The target is a ribosomal protein from Opalozoa, or possibly one domain of it: MSVKVNSETLSKALDNILDYSAGKEIEMDGETLKGKKRGFVETVELQVTLKQIDPAKDKRFAGSFQLPNPTRAKINVCVFVNDKHEQLCKKENIPCMNVDEITAINKNKKVIRKLCKKYDAFLASDTLIKKLPRLIGPGLNRAGKFPSVITNSEDPAEKVKGILHTVKFQMKKVLCLSVPVGHVELTKDQLKSNIVLSINFLVSLLKKKWQNIKVVYIKSTMGPVQQIYF

The starting binder is a 122-residue nanobody: QVQLVESGGGVVQAGGSLRLSCAASGSDFSSAIFAWYRQAPGNVRRLVAAIVGSTGYRNYEDSVRGRFTISRDNAENTVSLQMNSLKPEDTAIYYCNVLVVNPRTKYYESSWGQGTQVTVSS

The two are predicted to dock like this:
Amino acid sequence: MSVKVNSETLSKALDNILDYSAGKEIEMDGETLKGKKRGFVETVELQVTLKQIDPAKDKRFAGSFQLPNPTRAKINVCVFVNDKHEQLCKKENIPCMNVDEITAINKNKKVIRKLCKKYDAFLASDTLIKKLPRLIGPGLNRAGKFPSVITNSEDPAEKVKGILHTVKFQMKKVLCLSVPVGHVELTKDQLKSNIVLSINFLVSLLKKKWQNIKVVYIKSTMGPVQQIYF
Amino acid sequence: QVQLVESGGGVVQAGGSLRLSCAASGSDFSSAIFAWYRQAPGNVRRLVAAIVGSTGYRNYEDSVRGRFTISRDNAENTVSLQMNSLKPEDTAIYYCNVLVVNPRTKYYESSWGQGTQVTVSS
């Protein structure tokens, strides 16, 4: 069984992404494009279009896999903490909210929406997880951001690092998927490893494997798409 | 050209342990990605664990993290999967996989072992 990605095509795509993000000129389809260095560390995204799937009728897949390198430069995580985890989070400058702060929300939908906009993910101490539905209501769960648990023996900083390395695939009503798989400060080899593992993981979730893949692109946040599977 | 020879499958009671082994030959594996997949009856073959040859970095699907350990012996080109705290849900055919770049075609190519049955009884 052959993998459908050419290593030289991937290498060229990554050269273009990294050069464009660095402000260098790149050549695409006989045209020269002038890149632009940005004031932020751009994410590299993997975009996949699926085929031979009916999103209304077929079972939807979902899965998560931890990659060897970070999927983005920074992830904003807020931790709902007991006393122990609070001290650990403050030591590492990790955003956190204790029980008093959580209770003060009083299920206010406006406050919950602001939290969902400010933070990409949430964690919660195991001693608090049972109380959270009563304290904050359904808003985080409806946004797909219900907290993951930290046991009392686990370090919040290590848990945040694990989230930063995780790629998640979830099929929605649309057959186009876009997930972060790295950032422009990673080396080309680090990006290759993340991208190849992400594609292989996605294919492992699919019923028809590569027959379900129509096209694959990669791009930086502000850069042009680079096709790696035709 | 690439050959993978698997061993170590069997029947074990819940809570027990097994160690799967996979010997690879026929290519330069210095930058290869080795992986274990599993396929339960009626299900698709899913990626379980991977080890990146260039860095030794180990990656796991969430359901096996903390229980399974993938490791590689570079001198023998052998990849192992230590499976602890086994559950009936871990029952599957386990396949060794290696991903290398074919030096002539430049495509990433997967090679597969024959599979080894792991059965966890309660």

The site spans the target's N-terminal segment (Met1 to Leu10), a strand and loop (Ala62 to Asn69), and a helix bearing Val196, Leu197, Asn200, Phe201 and Ser204. The binder's CDR3 loop lies along the N-terminal segment, while its CDR2 and framework meet the strand and loop, and the framework also rests on the helix. Numbering is sequential along each chain and follows no antibody scheme. All structures and outcomes here are computed predictions, untested by experiment.

## Mutant 1: V101E

Binder Val101, in CDR3, rests against target Ser7. Is predicted binding increased, decreased or unchanged by V101E?

Essentially unchanged, so the starting design remains the incumbent, the best so far. Glu101 adds a hydrogen bond to target Ser7, while binder Tyr108 loses its packing against target Val5. The gain and loss may cancel.

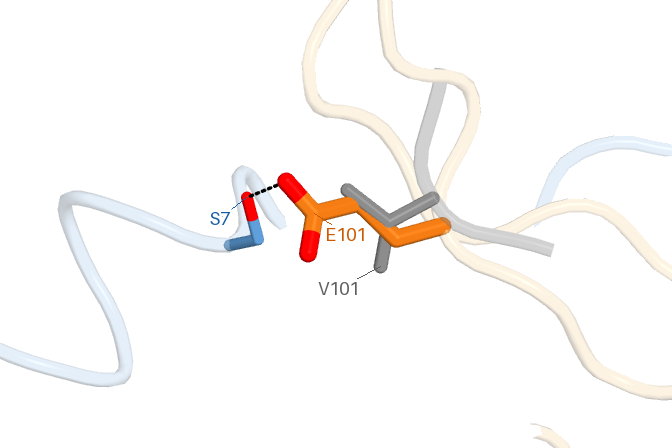
V101E beside target Ser7, with the old side chain gray, the new one orange and the target blue. These views use one predicted model apiece and draw its polar contacts as dashes; the text goes by what most predictions agree on, which may be fewer bonds.

## Mutant 2: R58T+T105S

Binder Arg58, in CDR2, has no lasting target contact, and Thr105, in CDR3, only grazes target Asn6. Does R58T+T105S improve predicted binding?

Yes, and this mutant becomes the incumbent. Neither new residue gains a contact. Elsewhere, binder Asp62 meets target Ser64, while binder Arg65 loses its hydrogen bond to target Gln66 and binder Leu99 leaves target Val196. These shifts do not clearly explain the gain, and neither mutation can be credited alone.

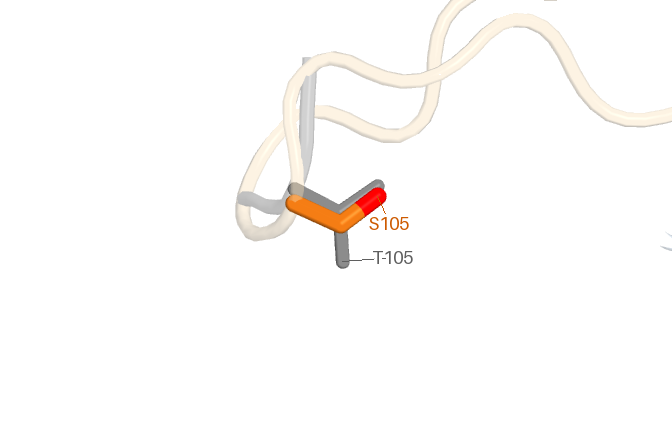
T105S, with no target residue near enough to draw.

## Mutant 3: Y57K

Binder Tyr57, in CDR2, lies against Pro68 in the target's loop. Could you say whether Y57K is a favorable change for predicted binding?

Yes, strongly favorable, and it is carried forward. Lys57 keeps the contact and hydrogen-bonds to target Asn69 and the Pro68 backbone. Contacts along the helix also shift, with binder Leu47 reaching target Leu197. A slender, flexible chain may suit this loop better than a rigid ring, so the new hydrogen bonds need not be the cause.

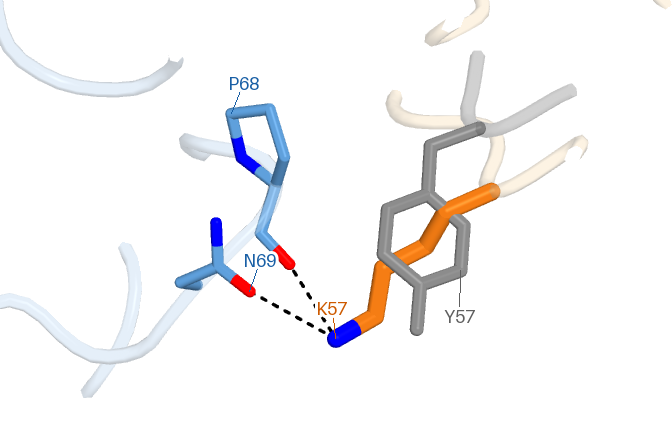
Y57K beside target Pro68 and Asn69.

## Mutant 4: V101E

In the new incumbent, binder Val101 still touches target Ser7. Which way does predicted affinity move with V101E now?

It stays about where it is, and valine is retained. Glutamate again hydrogen-bonds to target Ser7, and binder Tyr108 again loses packing against target Val5. The new bond may do little more than replace one with water.

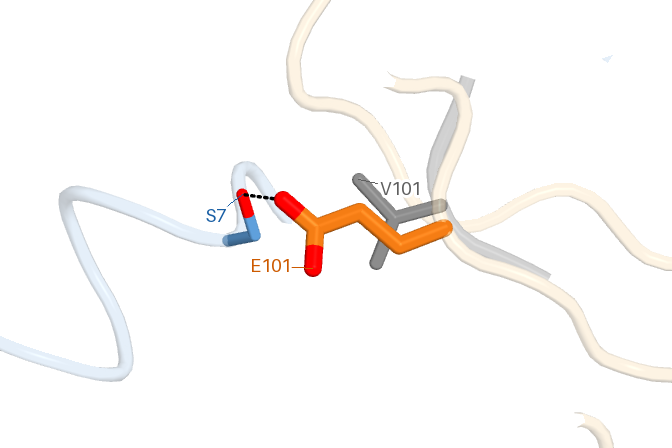
V101E next to target Ser7.

## Mutant 5: Y108W

Binder Tyr108, in CDR3, pairs its backbone with those of target Val3 and Val5, and nestles among these two, Ser7, Leu10 and Val196. Does Y108W leave modelled binding increased, decreased or unchanged?

About unchanged, so tyrosine stays. Tryptophan keeps both backbone pairings and lies against target Val3, Ser7 and Val196, though no longer Val5 or Leu10. This largely hydrophobic patch seems to accept a bigger ring without rewarding it.

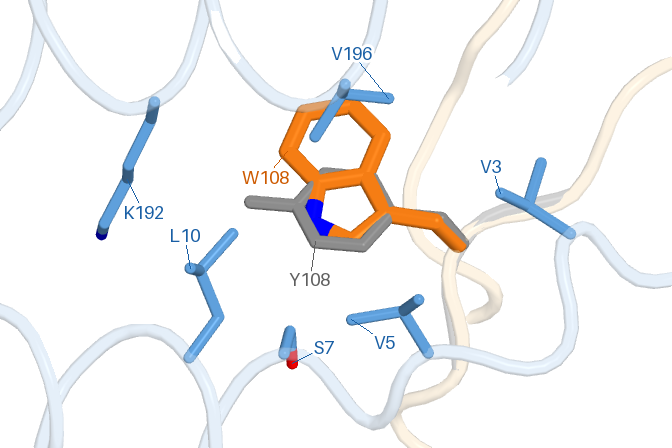
Y108W among target Val3, Val5, Ser7, Leu10, Lys192 and Val196.

## Mutant 6: S105A+S110T

In CDR3, binder Ser105 brushes target Asn6, while binder Ser110 pairs backbones with target Met1 and hydrogen-bonds to target Asn200. Does S105A+S110T improve predicted binding?

No, it makes it far worse, and the incumbent stands. Ala105 has no stable contact, and Thr110 keeps the bond to target Met1 but loses Asn200. Binder Arg46 also parts from target Leu205. A branched side chain may fit poorly at binder position 110, though the two mutations are not separated.

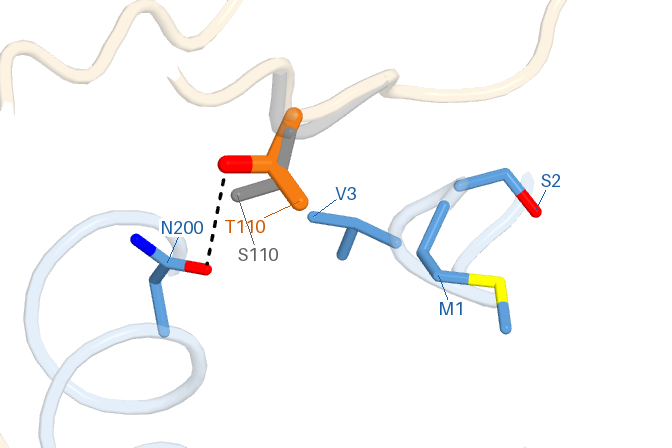
S110T with target Met1, Ser2, Val3 and Asn200.

## Mutant 7: Y107F+Y108N

Binder Tyr107, in CDR3, lies along target Lys4, Val5 and Asn6, and its neighbor Tyr108 covers the hydrophobic patch. Is Y107F+Y108N expected to be favorable for binding?

No, unfavorable, and it is dropped. The nanobody docks differently, with Phe107 just reaching target Lys118 and binder Asn108 holding no steady contact. Losing the ring at 108 is the likelier cause, since a small polar amide covers hydrophobic surface poorly, but the pair cannot prove it.

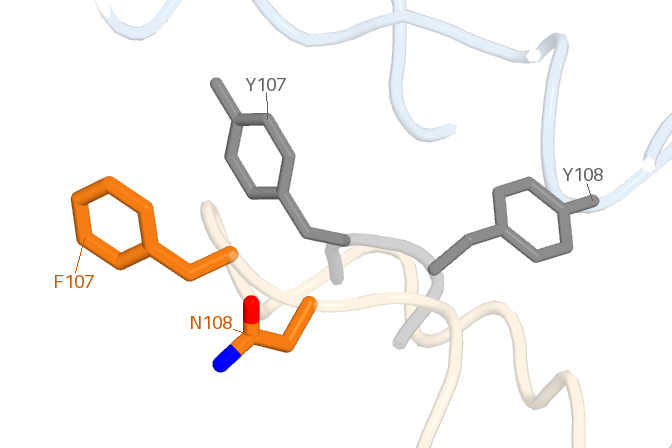
Y107F+Y108N, with the earlier binder overlaid on the mutant's pose and no target residue near enough to draw.

## Mutant 8: V101P+S110P

Binder Val101 touches target Ser7, and binder Ser110 bonds to target Met1 and Asn200. In which direction does computed affinity move with V101P+S110P?

Sharply downward, so neither is kept. Pro101 still touches target Ser7, but binder Pro110 loses both bonds and leans on target Lys4. The binder's Arg45 and Arg46 also lose contacts with target Ala62, Ser204 and Leu205. Proline lacks a backbone NH and restricts the chain's shape, so either substitution could distort CDR3.

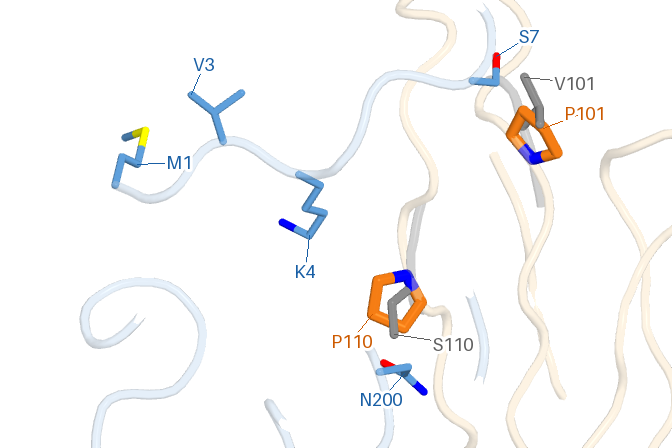
V101P+S110P with target Met1, Val3, Lys4, Ser7 and Asn200.

## Mutant 9: N59D

Binder Asn59, in CDR2, contacts target Phe65, Leu67 and Pro68 and hydrogen-bonds to the Leu67 backbone. Is predicted binding increased, decreased or unchanged with N59D?

Decreased, and the incumbent holds. Asp59 touches target Gln66 and Leu67 and bonds to target His165, giving up the backbone bond and the Phe65 and Pro68 contacts. A negative charge is probably costly to bury against this mostly nonpolar stretch.

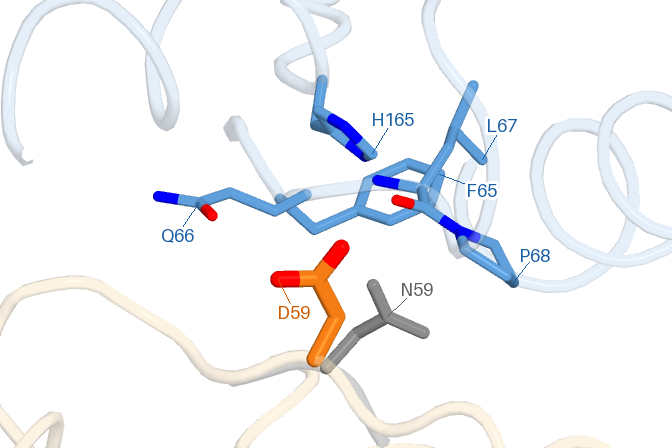
N59D with target Phe65, Gln66, Leu67, Pro68 and His165.

## Mutant 10: N59G

Binder Asn59 still sits against target Phe65, Leu67 and Pro68, bonded to the Leu67 backbone. Does N59G improve modelled binding?

Yes, and it joins the incumbent. Gly59 only skims target Phe65 and Gln66, but binder Tyr60 now pairs backbones with Gln66. Other contacts rearrange: the backbones of binder Arg45 and Leu47 bond to target Lys209 and Ser204 respectively, and binder Tyr37 loses its bond to target Asn200. Removing the side chain plausibly lets the binder's backbone approach the target strand.

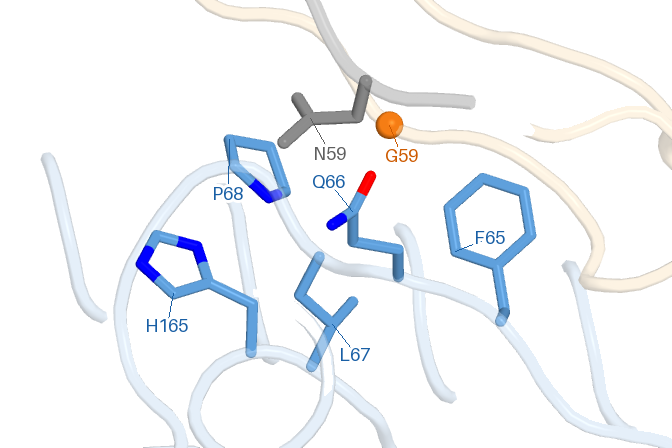
N59G with target Phe65, Gln66, Leu67, Pro68 and His165.

## Mutant 11: L99M+Y108F

In CDR3, binder Leu99 touches target Val3, and binder Tyr108 occupies the hydrophobic patch. Would you call L99M+Y108F favorable for predicted binding?

It is neutral, and is not adopted. Met99 contacts target Val196 instead. Binder Phe108 loses target Val3 but keeps the Val5 backbone pairing and the rest of the patch, suggesting that the ring matters more than the hydroxyl.

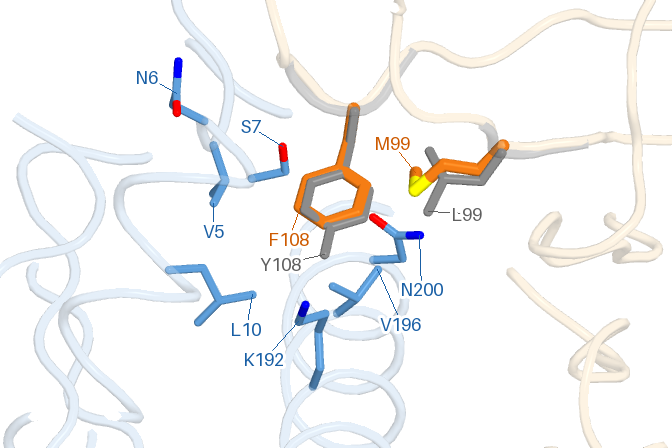
L99M+Y108F with target residues including Val5, Ser7, Leu10 and Val196.

## Mutant 12: T58N+S110G

Binder Thr58 lightly touches target Gln66 through Pro68, and binder Ser110 now hydrogen-bonds only to the target's Met1 backbone. Where does predicted affinity go with T58N+S110G?

Nowhere much, so the incumbent stays. Asn58 is just as peripheral, and Gly110 loses the bond and merely brushes target Met1 and Ser2. That bond appears dispensable, at least with a small residue in its place.

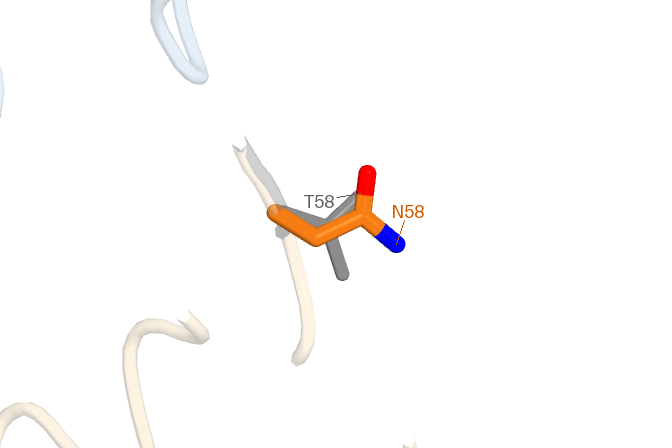
T58N, with no target residue close enough to show.

## Mutant 13: K106H+Y107N

Binder Lys106, in CDR3, bonds through its backbone to target Ser7 and touches Glu8, while binder Tyr107 covers target Lys4 to Asn6. Is computed binding increased, decreased or unchanged by K106H+Y107N?

Roughly unchanged, and neither is carried forward. His106 keeps the old contacts and adds a hydrogen bond to target Glu8. Binder Asn107 trades the ring's packing for a bond to target Asn6. The grip here probably relies on backbone bonds, which survive the swap.

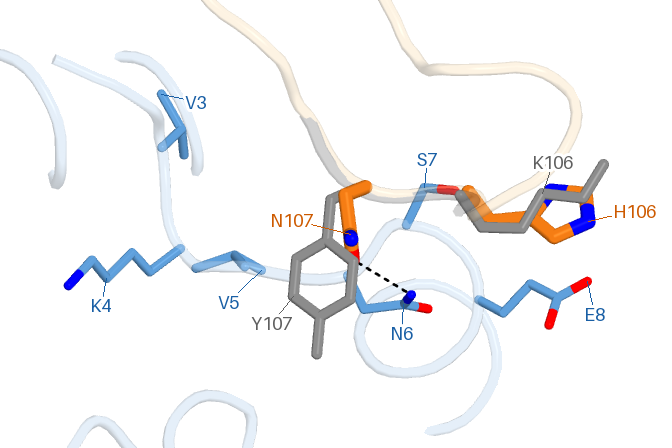
K106H+Y107N along target Val3 through Glu8.

## Mutant 14: Y107L

Binder Tyr107 stretches across target Lys4, Val5 and Asn6. Does Y107L improve predicted binding?

No, it is roughly neutral, and tyrosine remains. Leu107 touches only target Asn6, and binder Ser105 loses its backbone bond to that residue. The ring at 107 apparently contributes little, which points further toward Y108N as the trouble in Y107F+Y108N.

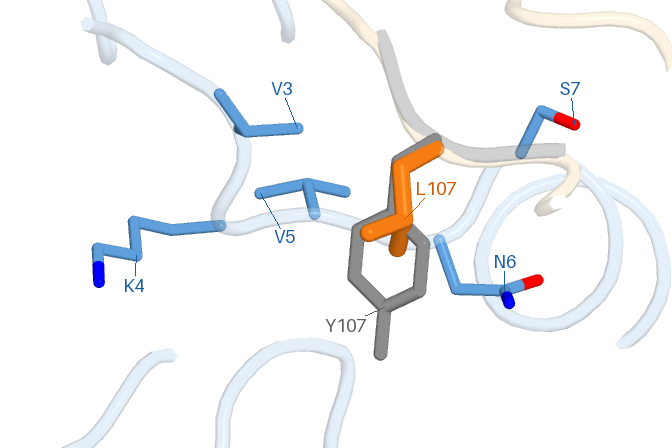
Y107L along target Val3 through Ser7.

## Mutant 15: K57M

Binder Lys57 rests on target Pro68 and hydrogen-bonds to Asn69. Could you say whether K57M is favorable for modelled binding?

It is neither favorable nor harmful, so lysine stays. Methionine keeps the contact with target Pro68 without the charge or the hydrogen bond. This supports the idea that Y57K helps mainly by replacing a ring with a flexible chain.

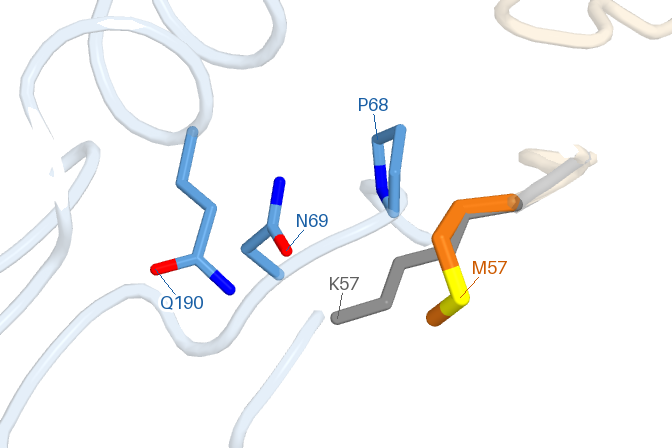
K57M beside target Pro68, Asn69 and Gln190.

## Mutant 16: Y108R

Binder Tyr108 pairs backbones with target Val3 and Val5 and also contacts Ser7, Leu10 and Val196. Which way does expected affinity move with Y108R?

Steeply downward, and the mutation is discarded. The nanobody cannot be placed reliably, so there are no new contacts to interpret. A charged side chain likely suits the patch's valines and leucine poorly.

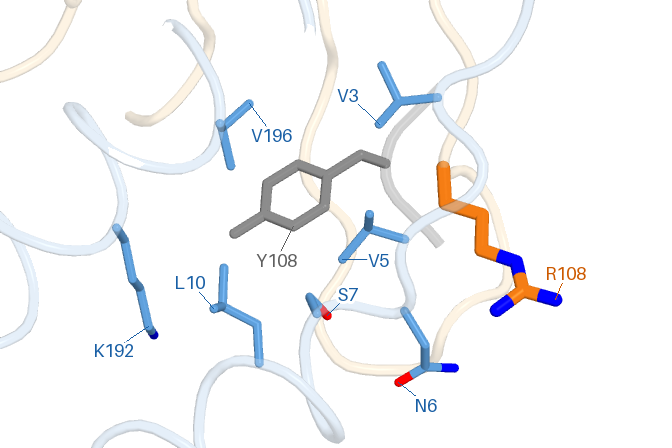
Y108R overlaid on the incumbent's pose, with target residues including Val3, Val5, Leu10, Lys192 and Val196.

## Mutant 17: A50I+S110L

Binder Ala50, in CDR2, touches target Leu197, and binder Ser110 bonds to the target's Met1 backbone. Does A50I+S110L leave predicted binding increased, decreased or unchanged?

Greatly decreased, so the incumbent is kept. Ile50 adds contacts with target Phe65 and Pro68, and binder Leu110 pairs backbones with target Met1 and touches Val3. However, binder Arg45 and Leu47 lose their backbone bonds to target Lys209 and Ser204. Extra bulk at either position may lever the framework away.

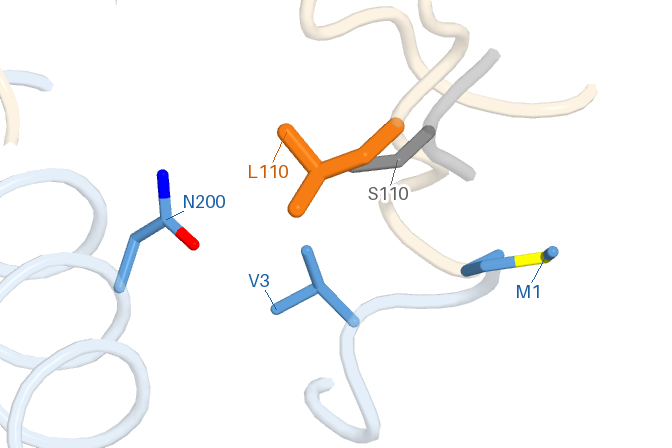
S110L with target Met1, Val3 and Asn200.

## What this target wants

The best design overall carries Y57K+R58T+N59G+T105S and is predicted to bind far better than the starting nanobody, with a confidently modelled interface: QVQLVESGGGVVQAGGSLRLSCAASGSDFSSAIFAWYRQAPGNVRRLVAAIVGSTGKTGYEDSVRGRFTISRDNAENTVSLQMNSLKPEDTAIYYCNVLVVNPRSKYYESSWGQGTQVTVSS

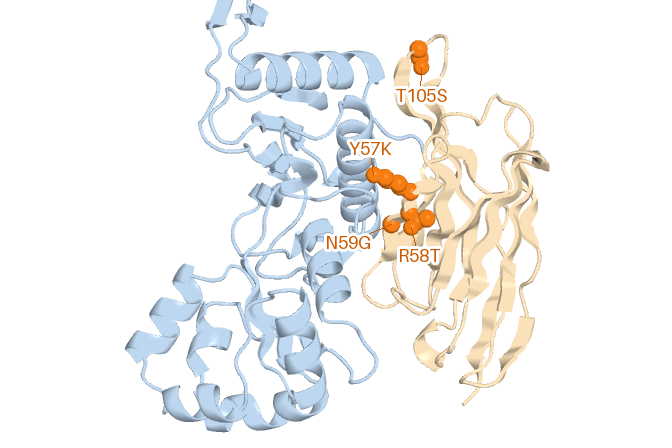
The final complex, with the target pale blue, the binder pale orange and the side chains that differ from the start as orange spheres.

The predictions favor a binder that pairs its backbone with the target in two places. Binder Lys106 and Tyr108 run along target Val3 to Ser7, and binder Tyr60 and Asp62 pair with target Gln66 and Ser64. The binder's framework residues Tyr37, Val44 and Leu47 cover the target helix.

Among binder side chains, the predictions favor an aromatic ring at 108, a flexible chain such as lysine or methionine at 57, and glycine at 59. Thr58 and Ser105 help as a pair, for unclear reasons. Small residues look safest at 110 and 50, though that evidence comes only from double mutants. Glutamate at 101, histidine at 106, and leucine or asparagine at 107 are tolerated without gain.

The predictions disfavor arginine at 108 and aspartate at 59, and probably also asparagine at 108 and proline or added bulk at 110. Extra contacts alone are a poor guide here, especially when they come at the expense of backbone hydrogen bonds.